# Designing a minibinder against a plasmid stabilization system protein

The target is a plasmid stabilization system protein from Bacteroidota.

Target sequence: MNYKYVMHEEAVKDLVEAYLWYEKQREGLGGEFLSAIQNIVLRISLNPEVFAERSNRKYREATVRKFPYSVVFSVYKRKKEIFISSVHHHKRDPYKKYRA

Starting binder sequence: MSLEEYLEKLFKLMEKRFKDFPEFLPYYEKKKKKFVKAFAKAEPEDRLDLIFDFLNEIRKEWKKYKKKKKKKKKKKQ

A model of the two together, with the target as the first chain:
């Protein structure tokens, strides 16, 4: 049973920002990141409920393999829809700041 | 920074990468033009797929081009 997915504009910005950053580190690394995102989004669309619920119980989080990112999403069963809220870097937790 | 500003940074990175490759640059410019038009018209639900398709297509063709160019260079050695 495949869910349709929709990405919040801020999540699209997260994706493009991350891709740009990885490509600047090494040519092709952004492509690897993109492939990992495509893989996890596919897995979410096929079986969203295997991913753990987060705080407030409205959001689920799926860890991106090999990268310090998670896809944060909500499931709308009646619409058969996944709403992707963010592509979140683990170190960009709102509670924590970068420290050297 | 807006999504449009992030996309412009991405386009500049790609342009810098491809500027010295006159056989590949026209291909990139054509694909970029098509992507920009499609993205401007896209519903939110289609935007992610458009980005994936654009970036993956460019990456695949760039890899193929570079592999072909390396093969020609080895033949001349």
């Amino acid at each position: 049973m495949n869910y349709k997915y929709v990405m919040h504009e801020e999540a699209v910005k997260d994706l493009v920002e991350a891709y740009l950053w990885y490509e600047k580190q090494r040519e092709g690394l952004g492509g690897e990141f993109l492939s990992a995102i495509q893989n996890i989004v596919l897995r979410i669309s096929l079986n969203p409920e295997v991913f753990a619920e987060r705080s407030n119980r409205k959001y689920r989080e799926a860890t991106v393999r090999k990268f310090p990112y998670s896809v944060v999403f909500s499931v709308y069963k009646r619409k058969k829809e996944i709403f992707i809220s963010s592509v979140h870097h683990h170190k960009r937790d709102p509670y924590k700041k970068y420290r050297a | 920074m807006s999504l449009e500003e992030y996309l412009e940074k991405l386009f500049k990175l790609m342009e810098k990468r491809f500027k010295d490759f006159p056989e590949f640059l026209p291909y990139y410019e054509k694909k970029k033009k098509k992507f920009v038009k499609a993205f401007a018209k896209a519903e939110p639900e289609d935007r992610l797929d458009l980005i994936f398709d654009f970036l993956n297509e460019i990456r695949k063709e760039w890899k193929k081009y570079k592999k072909k160019k390396k093969k020609k260079k080895k033949k001349k050695q």

All structures and binding outcomes here are a computer model's predictions, not measurements.

Mutant 1. The swaps Y6F and R47K make the starting design a far poorer predicted binder. In binder helix 1, Y6 lies against target K13, V16 and E17 and hydrogen-bonds to E17. Phenylalanine keeps the packing but lacks the hydroxyl for that bond. In helix 3, R47 only grazes target E9, and lysine makes no lasting contact. These modest changes do not readily explain so large a drop, and neither swap can be blamed alone. The starting design remains the running best.

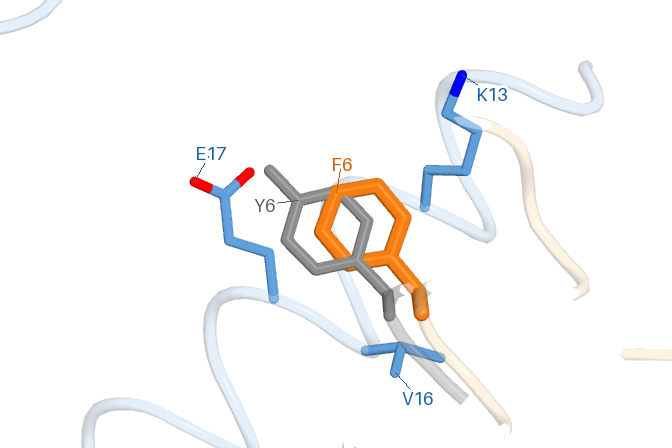
Y6F beside target K13, V16 and E17, with the old side chain in gray, the new one in orange and target residues in blue. These views use one predicted model apiece and draw its polar contacts as dashes; only those that persist from model to model count as bonds in the text.

Mutant 2. L7R with R59T is disfavored by the calculation. Binder L7, in helix 1, brushes target V16, while the arginine finds no regular partner. In helix 3, threonine trades R59's contact with target G31 for a hydrogen bond to target Y19. Binder Y6 also loses its bond to target E17. A charge near the nonpolar V16 may be costly, though the pair does not isolate it. Both swaps are dropped.

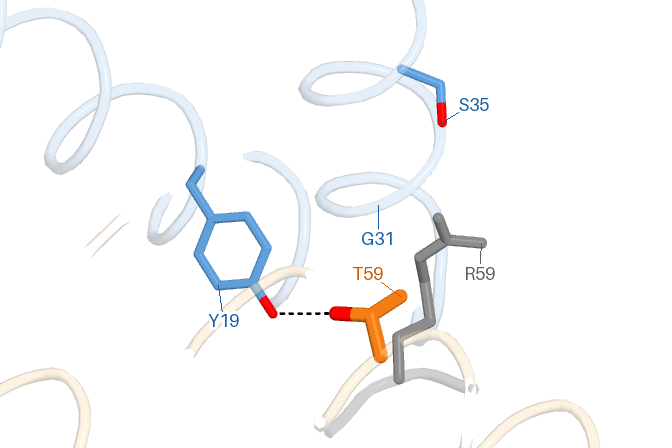
R59T near target Y19, G31 and S35.

Mutant 3. R59Q alone leaves predicted binding about the same. Where arginine rests on target G31, glutamine skims Y19, E23, G28, G30 and G31. This suggests that a positive charge at binder position 59 contributes little. The running best is unchanged.

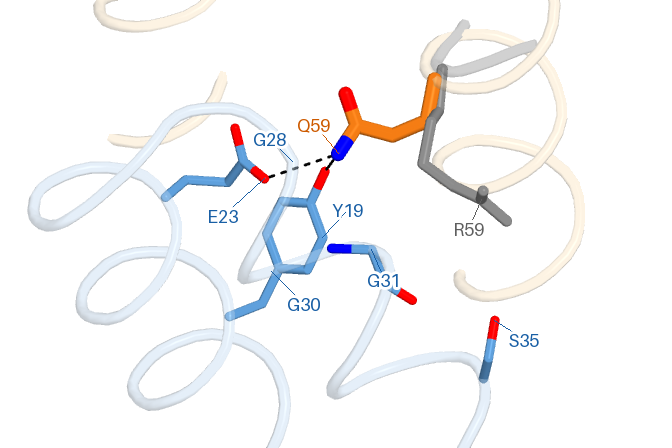
R59Q among target Y19, E23, G28, G30, G31 and S35.

Mutant 4. M1E, L13M, P44E and R59K together give a better predicted binder. In helix 1, methionine keeps L13's contact with target E23 and also reaches target L20, a suitable partner for a flexible nonpolar chain. In helix 3, E44 sits more firmly against target V6 than proline does, while K59 only grazes target G31 and S35. Binder residue 1, in a loop, keeps its backbone hydrogen bond to target K13. The gain comes even though binder Y6 loses its bond to target E17. No single swap can take the credit here, and all four enter the running best.

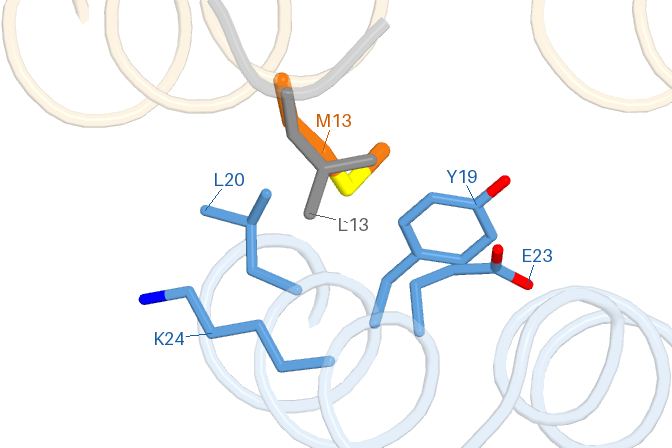
L13M beside target Y19, L20, E23 and K24.

Mutant 5. Y6F with L55P is strongly disfavored by the calculation. F6 still lies on target K13, V16 and E17, and P55 still meets target Y19 and L34. However, binder L48 loses its packing against target V41, and binder D49 its packing against target Y5. Proline cannot donate the backbone hydrogen bond a helix needs, so strain in helix 3 is a plausible cause. Y6F, shared with mutant 1, may also contribute. Neither is kept.

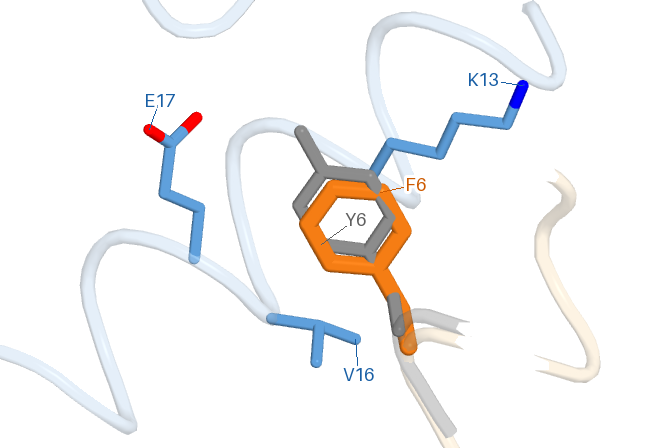
Y6F against target K13, V16 and E17.

Mutant 6. M13L, which restores the original leucine, yields a poorer predicted binder. Leucine touches target L20 and E23 as methionine does, and even adds K24, so the local contacts do not explain the loss. Farther away, binder E44 and D49 lose packing against target V6 and Y5, respectively. The single swap does show that the calculation prefers methionine here, perhaps because its unbranched chain settles more easily on the target helix. M13 stays.

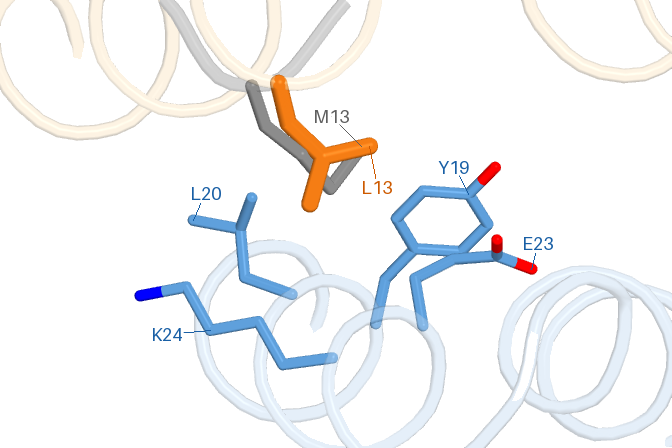
M13L beside target Y19, L20, E23 and K24.

Mutant 7. The combination of E1W, E45I, D49W and K59Q is disfavored. W1 keeps the backbone bond to target K13. In helix 3, I45 removes a negative charge near target E81 and rests on target K4 and V6, while Q59 hydrogen-bonds to target Y19 and the backbone of G28. Against these apparent gains, W49 gives up aspartate's hydrogen bond to target Y5, and binder L48 loses contact with that tyrosine. Replacing a small polar partner of Y5 with a bulky ring may outweigh the rest. The set is discarded.

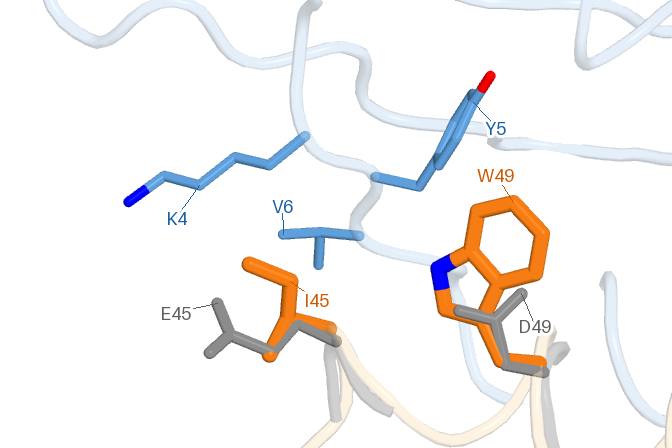
E45I and D49W along target K4, Y5 and V6.

Mutant 8. L48A on its own is favored by the calculation. This helix 3 leucine contacts target Y5, M7 and V41, and alanine retains only M7. Binder L3 and E44 lose some packing as well, but binder I51 now meets target V16 and binder F52 reaches target L15. The likely reading is that a small side chain facing the target's strand lets helix 3 seat its other nonpolar residues better. A48 joins the running best.

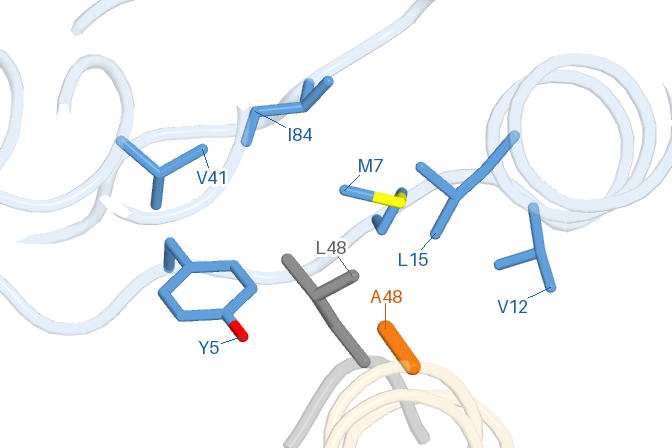
L48A amid target Y5, M7, V12, L15, V41 and I84.

Mutant 9. With L7Q and A48Y, the design is a poorer predicted binder. Glutamine gives up L7's light touch on target V16. Y48 spreads over target Y5, V6 and M7 and hydrogen-bonds to the backbone of Y5, but binder N56 loses its bond to target Q38. This fits the idea that bulk at position 48 disturbs the rest of helix 3, although L7Q may share the blame. The running best keeps L7 and A48.

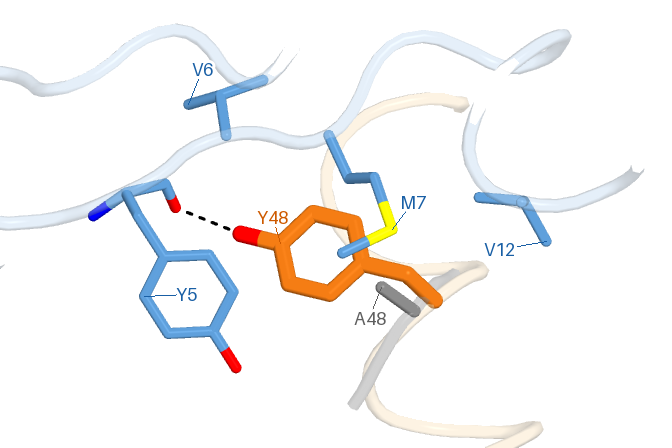
A48Y next to target Y5, V6, M7 and V12.

Mutant 10. E1D, L3F, R17Q and A48D are, as a group, strongly disfavored. The model cannot place this mutant reliably, so only the old contacts offer clues. In the running best, L3 lies on target V12 and K13, R17 forms a salt bridge with target E23, and A48 touches target M7. Crowding at position 3, a lost charge pair at 17 or a carboxylate against methionine at 48 could each hurt. None of the swaps is carried forward.

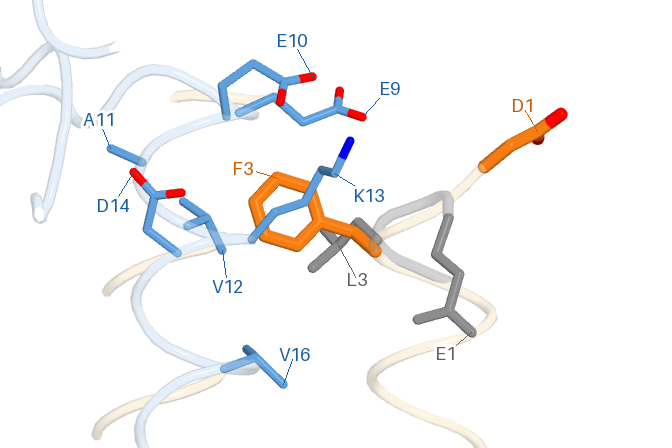
L3F and E1D, laid onto the earlier design's pose, near target E9, V12, K13, D14 and V16.

Mutant 11. R47Y and I51V, both in helix 3, produce a better predicted binder. Whereas arginine only brushes target E9, tyrosine lies against both E9 and V12. Valine, shorter than isoleucine, eases off target V16 and touches it and V12 lightly. The broad ring covering the target helix is a plausible source of the gain, but the smaller residue at 51 may also help. Both enter the running best.

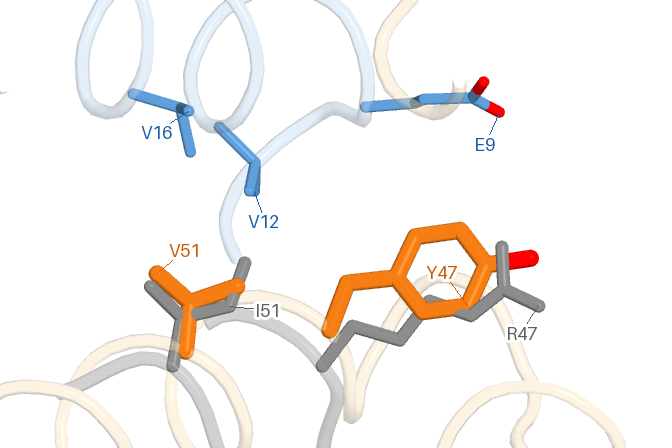
R47Y and I51V facing target E9, V12 and V16.

Mutant 12. After Y6L, P22G, V51I and K75I, predicted binding is essentially unchanged. L6 stays on target K13 and E17 but loses V16, L20 and the hydrogen bond to E17. I51 regains firm contact with target V16, while binder Y47 slips off target E9. Binder positions 22, in a loop, and 75, late in helix 3, do not engage the target. The tyrosine at 6 seems replaceable, unless gains and losses cancel. The running best stands.

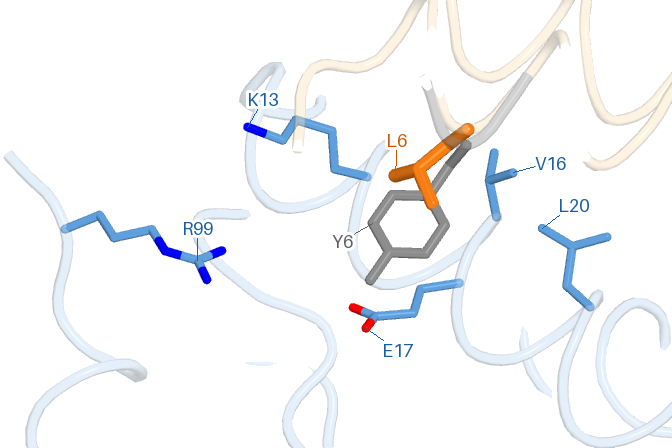
Y6L near target K13, V16, E17, L20 and R99.

Mutant 13. Y6L with F21Y, K30R and D46S is neither favored nor disfavored. Leucine again keeps only target K13 and E17. The other swaps, in a loop, helix 2 and helix 3 respectively, make no lasting target contact before or after, though binder K59 gains a hydrogen bond to target S35. Tolerance of Y6L in a second setting suggests that the bond to E17 is dispensable. These swaps are not adopted.

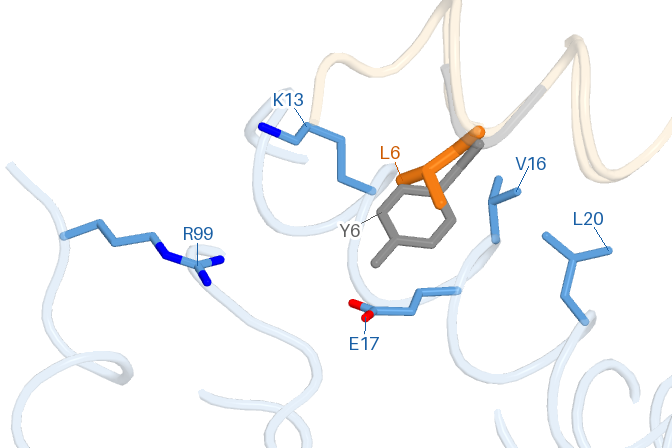
Y6L with target K13, V16, E17, L20 and R99 around it.

Mutant 14. L10M and F52D give a far poorer predicted binder. In the running best, L10 of helix 1 rests on target Y19 and L20, and F52 of helix 3 sits among target L15, L34, I37 and Q38. Neither replacement holds a contact. The binder shifts, losing its hydrogen bonds to target K13 and Q38. The likelier cause is aspartate, which is costly to strip of water and too small to cover this mostly nonpolar patch, but L10M is not tested separately. Both are rejected.

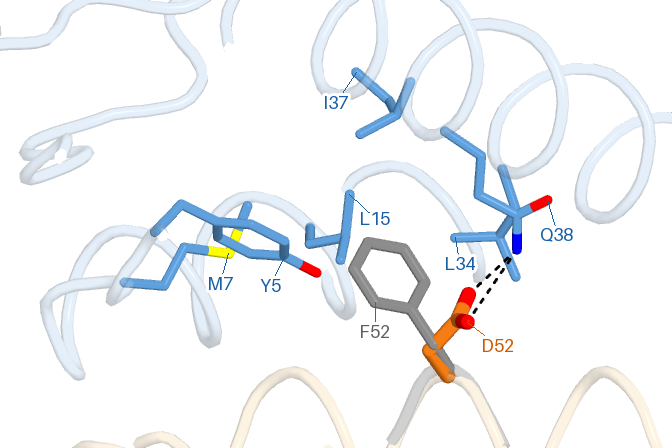
F52D among target Y5, M7, L15, L34, I37 and Q38.

Mutant 15. L3M with K59L makes no clear difference to predicted binding. In helix 1, methionine keeps target E9, V12 and K13 but loses V16. L59 skims target Y19, G31 and L34, remaining as peripheral as the lysine it replaces. Binder F52 gains target M7, while binder L7 leaves target V16 and binder Y6 loses its bond to target E17. Both swapped positions appear to allow some variation. The running best retains L3 and K59.

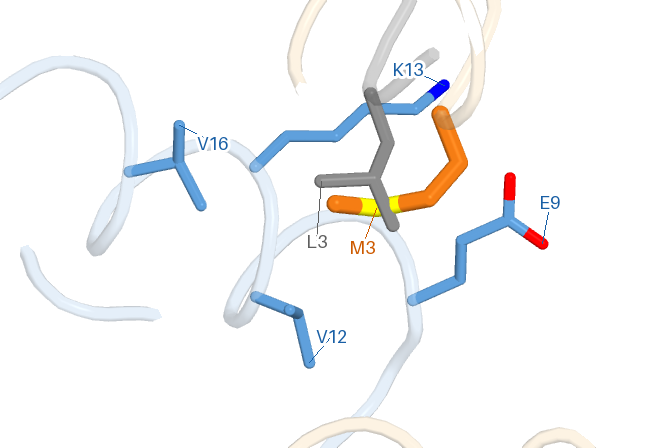
L3M against target E9, V12, K13 and V16.

Mutant 16. R17W with L55W is strongly disfavored by the calculation. W17, in helix 1, still touches target E27 but cannot form arginine's salt bridge with target E23. W55 adds target G31 to leucine's partners, Y19 and L34, while binder F52 loses its contact with L34. The missing charge pair, crowding beside F52, or both could account for the drop. Neither swap is kept.

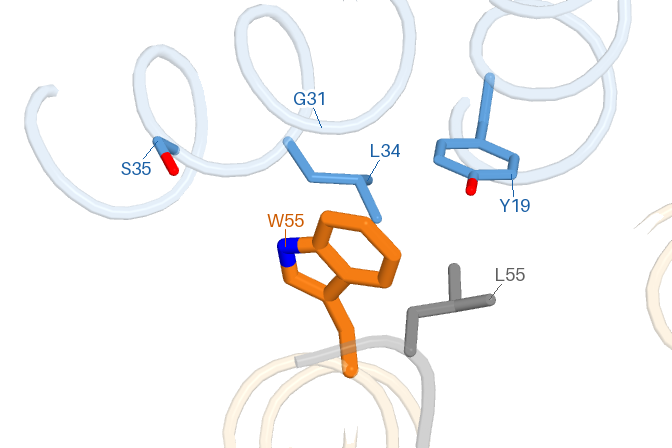
L55W beside target Y19, G31, L34 and S35.

The overall best is mutant 11, which carries M1E, L13M, P44E, R47Y, L48A, I51V and R59K. It is a far better predicted binder than the starting design, and its interface is modelled with confidence.

Final binder sequence: ESLEEYLEKLFKMMEKRFKDFPEFLPYYEKKKKKFVKAFAKAEEEDYADLVFDFLNEIKKEWKKYKKKKKKKKKKKQ

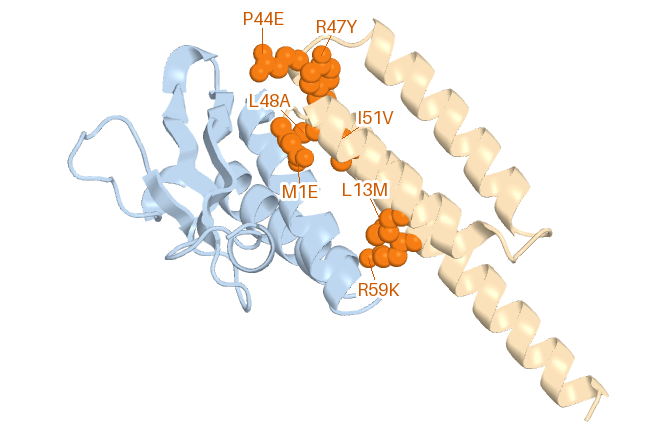
The final complex, with the target in pale blue, the binder in pale orange and side chains that differ from the start as orange spheres.

Against this target, the predictions favor a largely nonpolar face built from binder helices 1 and 3. On helix 1, L3, Y6, L7 and L10 follow the target helix through V12, V16, Y19 and L20, and methionine is preferred to leucine at position 13. On helix 3, the favored design has an aromatic F52 on target L15, L34 and I37, a medium-sized L55 on target Y19 and L34, and a small A48 opposite target M7. Tyrosine at 47 with valine at 51 is favored as a pair. Of these preferences, only M13 and A48 rest on single swaps.

Around that core, the favored design keeps salt bridges from binder R17 and K66 to target E23 and E27, and hydrogen bonds from binder D49, N56 and W62 to target Y5, Q38 and E27, respectively. Binder position 59 accepts several side chains, and position 6 tolerates leucine, although both mutants with phenylalanine there fare much worse. Judging mostly from combined swaps, the predictions advise against bulk at binder positions 48, 49 and 55, acidic residues at 48 and 52, polar or charged residues at 7, proline at 55, and loss of the positive charge at 17.